Mutational analysis of a minibinder against CymR

The starting design is a 70-residue helical minibinder modelled against the HTH-type transcriptional regulator CymR from Lachnospiraceae. Every structure and binding outcome described here comes from prediction rather than measurement.

Target sequence: MKISTKGRYGIRLMLSLAINYEKGTLSLKAISKEQQISEKYLEQIINPLMKADLVTSFRGAQGGYILSRHPKEITAGEILRVLEGSLSPVYCVDTPTCPNSDFCASLTLWKKMKDALDDVVDNTTLDIMAREYLENEVGNRGNIIE

Starting design: GPEDEEIRRIVRGMTKKEAKAVTQLALERGLAKPAAAIFARDPERAVEAFRELPDPAETLASMLRTVRSQ

Backbone model:
């Protein structure tokens, strides 16, 4: 599996921040409750996100975490690369060492797969994911006049 | 209006570091929505978020002066 639990939970952490972006900062306790992820594990995820300037923290009782940029400016690809590193299906795409034509043909396939993945994650922004999440919540929660 | 334009001008003129410092100050004063708008450096959100306050433009200007005096 290319996307780890850390990657999956990192997207959910960032989604919580995106949904609440207009309301102000959000505490780890609030995110933990919303996402059902322990605060300890959230700390492990949020630290590299802060180092990458995707998340900013503020002190005090009214403090917490907020996205460093607008949700429309942050892609799933940025988040996953911070948390997972390379998104290549095989490591030889990142470090080509193929002396044979058969290896070259196989590398072309792996490179196409990487390009397809990159296209998906680099064109999926947090605001798109937040909007889709909220639309699904309304539709699923019995939008009768819906 | 002239008050809204003053807010837009102040927000556009803040550096990123100033905006972060004003955000922290706004949070200390319990101004969550103004704080978020200032951190985003979004003039239109700031106009909307500050309009609930008694003297919106002066409140923002005062916070910026405080930050700049530090």

The binder lies across the target's strands and adjoining loops. In helix 2, K20, T23, Q24 and L27 surround target F58, Q24 hydrogen-bonds to the backbone of target R59, and K16 forms a salt bridge with target D53. F39 in helix 3 rests on the strands, while R45 in helix 4 pairs with target E22. Each trial mutates the parent sequence, the best binder so far.

1. Q24R and R45E replace the residues that bond to target R59 and E22, respectively. The model says they weaken the interface. The binder adopts another pose, in which R24 has no stable contact and E45 pairs with target R59. Reversing the charge opposite target E22 may encourage this shift.

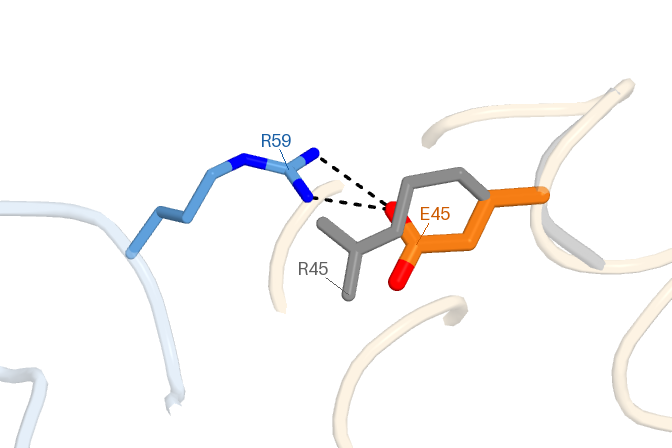
R45E near target R59, with the old binder laid onto the new pose, the old side chain gray, the new one orange and the target residue blue. In every panel, a dashed line is a polar contact in that particular model; some don't hold up in repeat predictions, and the text doesn't count them.

2. Q24I replaces the glutamine bonded to target R59, and E28D shortens a helix 2 residue that grazes the same arginine. Predicted affinity is far lower than that of the parent sequence. No reliable pose emerges, possibly because an isoleucine side chain cannot make glutamine's hydrogen bond.

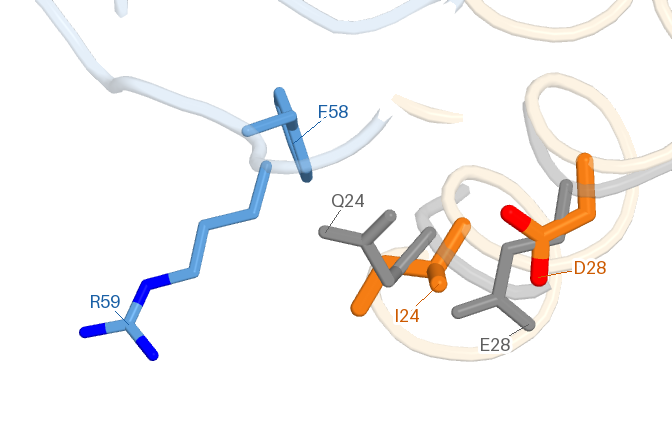
Q24I and E28D beside target F58 and R59.

3. F39G removes the ring lying against target T56, F58, I66 and S68, while S69Q alters a helix 5 residue without lasting contact. The pair is predicted to weaken binding greatly. The binder cannot be placed with confidence, plausibly because glycine empties a hydrophobic contact and loosens helix 3.

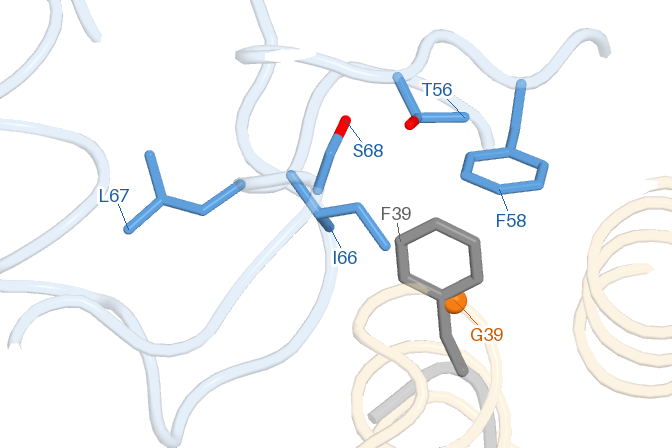
F39G against target T56, F58, I66 and S68.

4. Q24G removes the side chain bonded to target R59, while A36R and A40L enlarge helix 3 alanines that brush target Y21. As modelled, these mutations severely weaken binding. No dependable pose remains, and either the lost bond or crowding could be responsible.

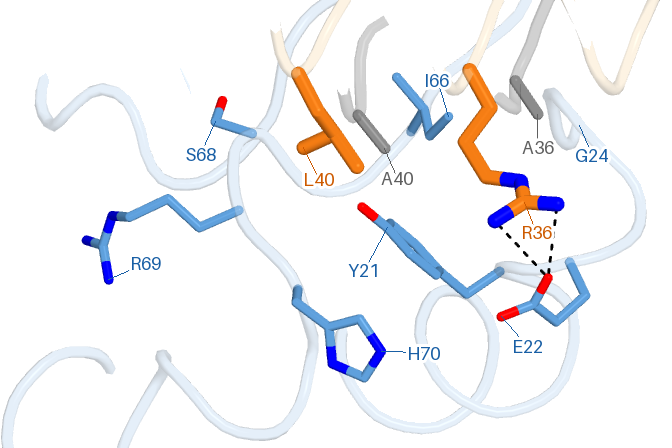
A36R and A40L near target Y21, E22 and I66.

5. L27F enlarges a leucine touching target F58 and Q62, and G30T replaces a loop glycine that skims the latter. The model indicates a weaker interface. F27 keeps both partners and adds target T25, while T30 remains marginal, so the contacts do not explain the decline.

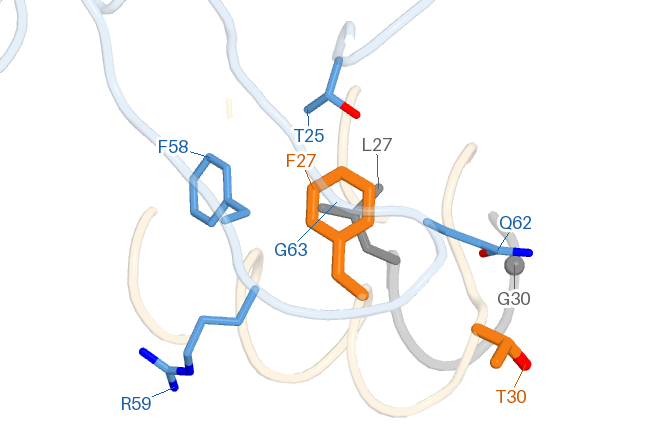
L27F and G30T near target T25, F58 and Q62.

6. A36S adds a hydroxyl where helix 3 lightly meets target Y21, G24 and I66. Computed affinity is about the same, and the parent sequence stays. S36 makes only glancing contacts, K20 gains target T56, and R45 loses its bridge to target E22, changes that may offset one another.

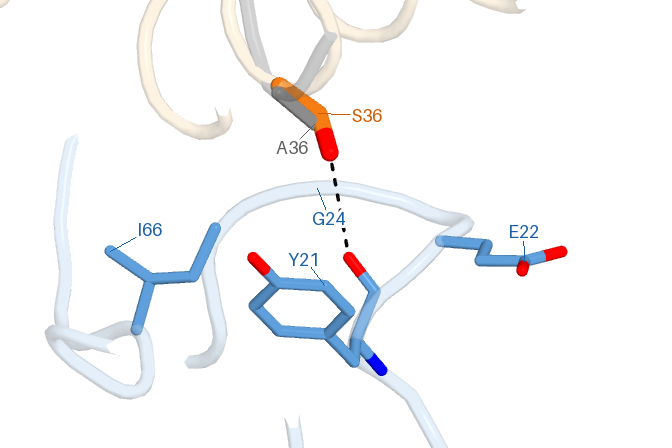
A36S among target Y21, E22, G24 and I66.

7. K20H replaces a helix 2 lysine lying against target F58. It is predicted to strengthen binding and enters the parent sequence. H20 keeps that contact and K33 reaches target K23, although R45 loses its bridge to target E22. A compact ring may suit the phenylalanine better than a flexible charged chain does.

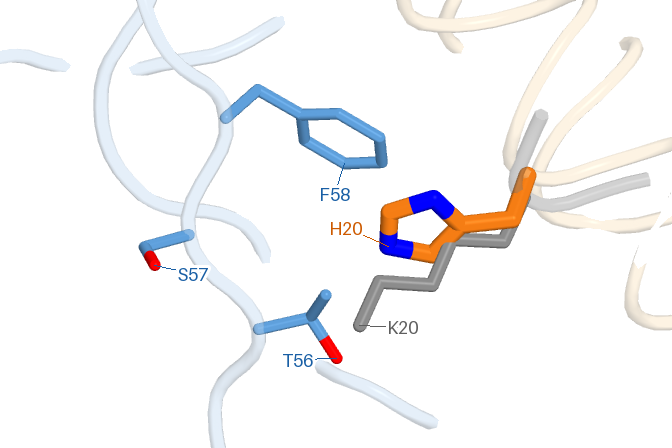
K20H beside target T56, S57 and F58.

8. In helix 3, A32G trims an alanine grazing target K23 and G24, and F39V shrinks the residue covering target T56, F58, I66 and S68. By prediction, the pair strengthens binding, and both are carried forward. V39 retains all but the last of those partners. H20 gains a hydrogen bond to the backbone of target S57, L27 meets target G24, and K16 pairs with target D53, while Q24, K33 and R45 lose some packing. Smaller residues may let the helices settle better, though neither mutation is isolated.

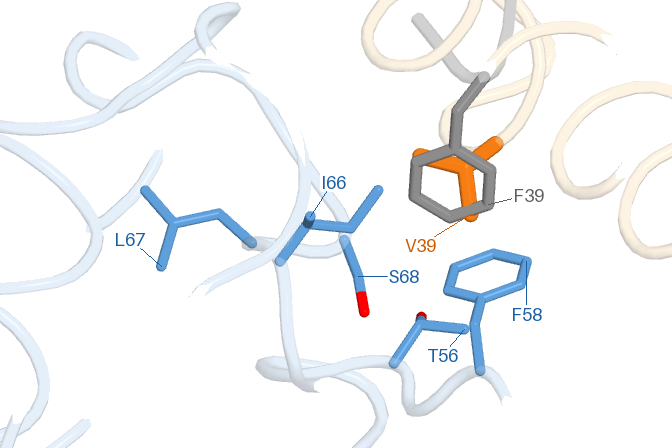
F39V against target T56, F58, I66 and S68.

9. H20R, A36R and V39M lengthen residues that touch, in turn, target S57 and F58, target Y21 and E22, and the target's strands. The model says they greatly weaken the interface. It finds no convincing pose, perhaps because the combined bulk holds the helices away from the surface.

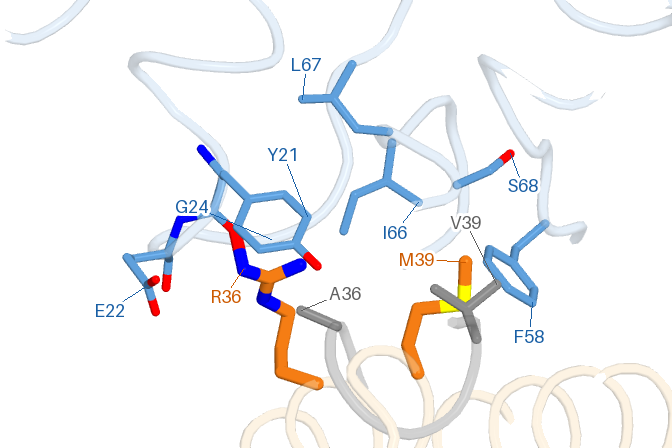
V39M and A36R near target Y21, E22, F58 and I66.

10. H20R and T23I change two helix 2 neighbours of target F58. The variant's predicted affinity falls far below that of the parent sequence. Both positions keep their contacts, but K16 loses target D53, A36 loses target E22, and V39 trades target T56 for S68. Larger side chains may displace the binder in a way that a new bond from R45 to target H70 cannot repay.

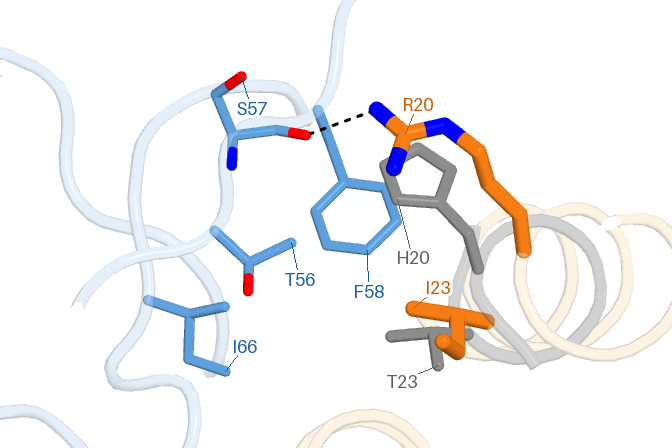
H20R and T23I beside target S57, F58 and I66.

11. K33L replaces a helix 3 lysine resting on target E22. It is predicted to weaken binding sharply. L33 still touches that glutamate and adds a backbone-to-backbone hydrogen bond, but A36 loses contact with it. A likely cause is the removal of positive charge beside an acidic residue.

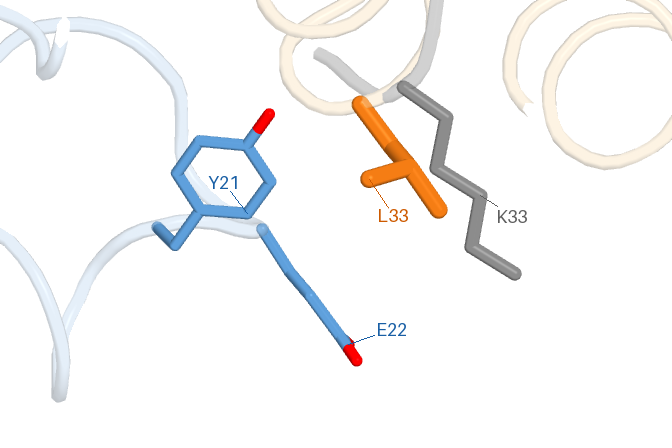
K33L beside target Y21 and E22.

12. P34M in helix 3 and T59F in helix 5 alter residues without stable target contact, while A36S changes the alanine against target Y21 and E22. As modelled, the three strengthen binding, and all join the parent sequence. S36 hydrogen-bonds to the backbone of target E22, M34 and F59 stay off the interface, and R45 loses a bridge to target E73. The new bond may help, but A36S alone is neutral in the earlier setting of trial 6, so effects on the binder's fold could also contribute.

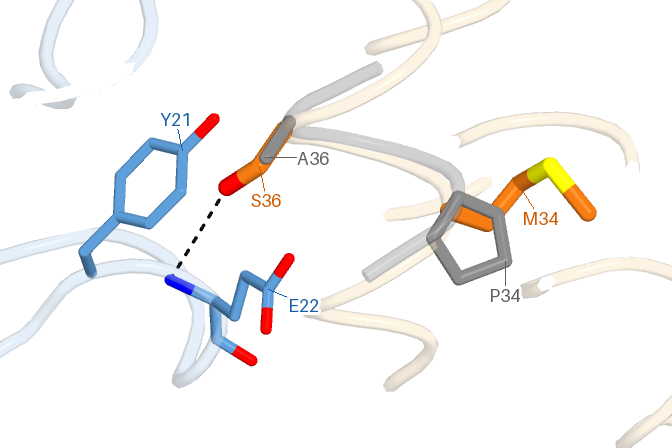
A36S and P34M, with target Y21 and E22.

13. H20L and T23F replace residues touching target F58, and A35I enlarges a helix 3 alanine that skims target I66. The model reports a much weaker interface. No reliable pose is found; leucine cannot reproduce histidine's bond to target S57, and the larger residues may crowd the strands.

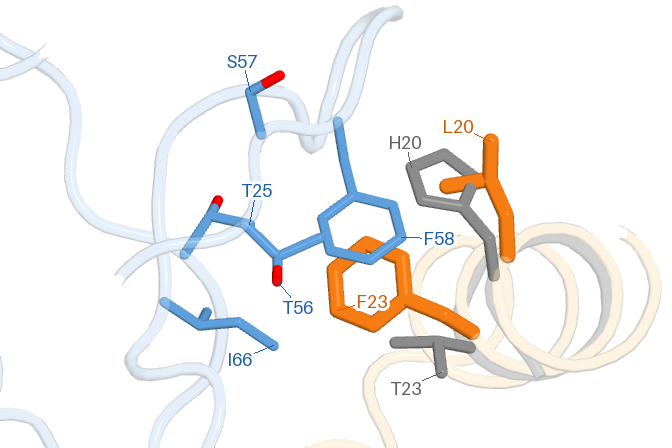
H20L and T23F near target S57, F58 and I66, with the variant laid onto the earlier design's pose.

14. T23L enlarges the threonine against target F58, and R45S shortens the arginine now bonded to target E22 and H70. Computed affinity is far lower than that of the parent sequence. Placement becomes uncertain, which could reflect crowding at the phenylalanine, the loss of arginine's reach and charge, or both.

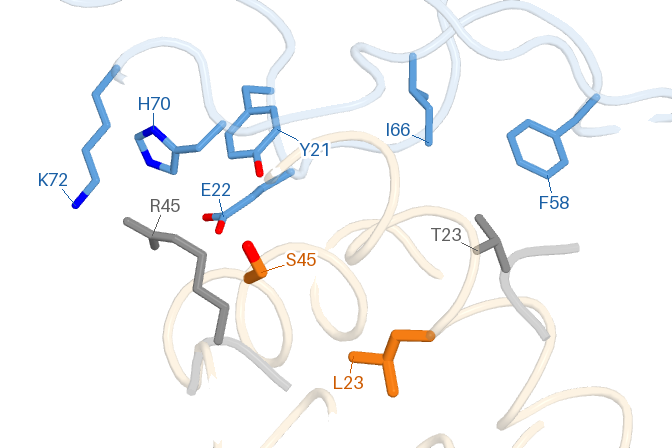
R45S and T23L near target E22, F58 and H70, with the variant laid onto the earlier design's pose.

15. H20R and Q24R replace residues that flank target F58 and bond to the backbone of target S57 and R59. They are predicted to weaken binding. Both hydrogen bonds survive, but R20 no longer lies against the phenylalanine, suggesting that these bonds alone are not enough.

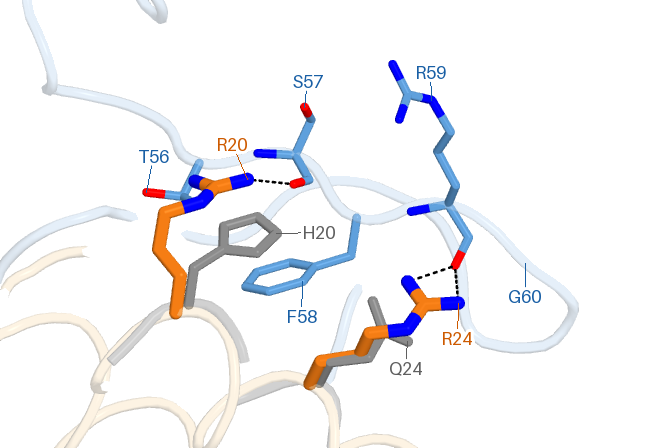
H20R and Q24R along target S57, F58 and R59.

16. G32D and A40R add charges to helix 3, where G32 grazes target E22, K23 and G24, and A40 grazes target S68 and R69. By prediction, they weaken binding severely. No trustworthy pose results, possibly because each adds bulk near a like charge on the target.

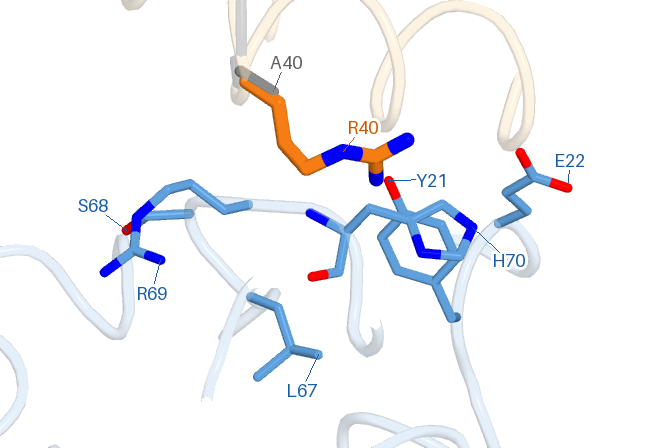
A40R near target S68, R69 and H70, with the variant laid onto the earlier design's pose.

17. In helix 2, K16H replaces the partner of target D53, H20N that of target S57 and F58, and E28N a residue with no lasting contact. The model says the interface weakens. H16 only brushes the aspartate, N20 keeps its packing without the hydrogen bond, and S36 switches its bond from target E22 to Y21. The lost polar contacts of helix 2 are the likely cause.

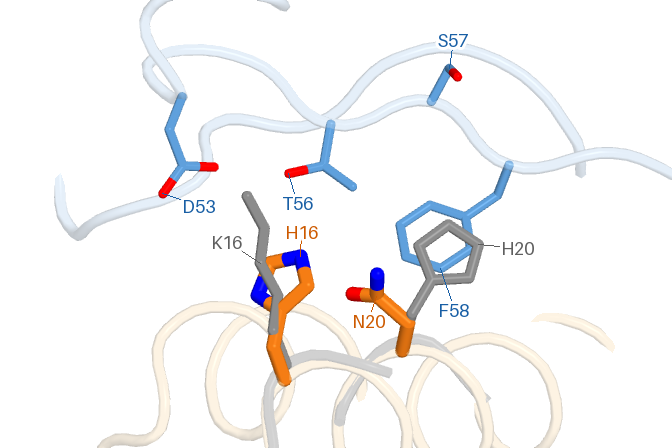
H20N and K16H near target D53, S57 and F58.

18. V39A trims the valine seated on target T56, F58, I66 and S68. Predicted affinity is far lower than that of the parent sequence. A39 reaches only target F58 and I66, and Q24, L27 and K33 each lose packing. G32 and S36 gain hydrogen bonds to the target backbone, but these apparently cannot compensate for an underfilled hydrophobic site.

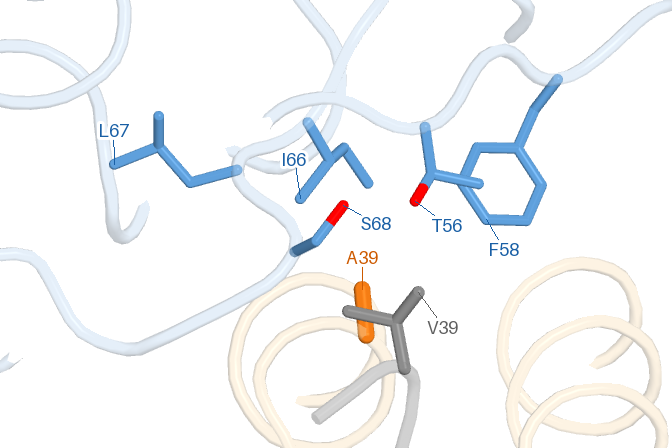
V39A against target T56, F58, I66 and S68.

The best design is that of trial 12, carrying K20H, A32G, P34M, A36S, F39V and T59F. Its interface is modelled with confidence, and it is predicted to bind far better than the starting design.

Final design: GPEDEEIRRIVRGMTKKEAHAVTQLALERGLGKMASAIVARDPERAVEAFRELPDPAEFLASMLRTVRSQ

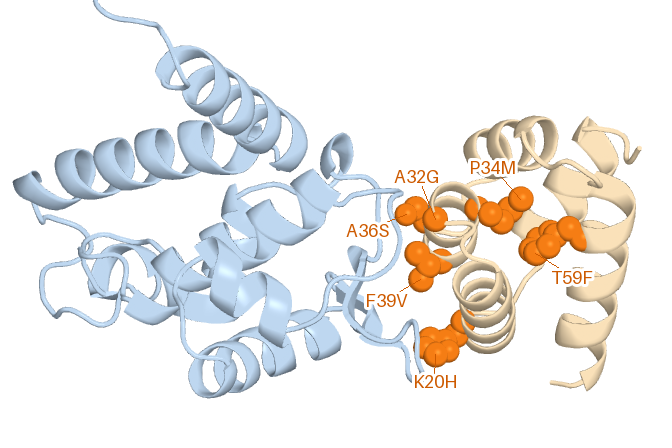
The final complex, with the target pale blue, the binder pale orange and side chains that differ from the start as orange spheres.

The predictions favor a binder that fits closely around target F58 and bonds to the backbone on either side. This calls for histidine at binder position 20, a small threonine at 23, glutamine at 24 and leucine at 27. Position 39 needs enough hydrophobic bulk to cover the strands, which valine provides and alanine does not. Around target E22, the favored arrangement is small residues at 32 and 36 with positive ones at 33 and 45, while K16 pairs with target D53.

The clearest changes to avoid, each tested alone, are leucine at 33 and alanine at 39. Combined mutations also argue, less directly, against arginine at 20, replacing Q24 or R45, and adding large side chains at 23, 36 or 40. Extra hydrogen bonds bring no predicted gain in variants that give up central packing or complementary charge.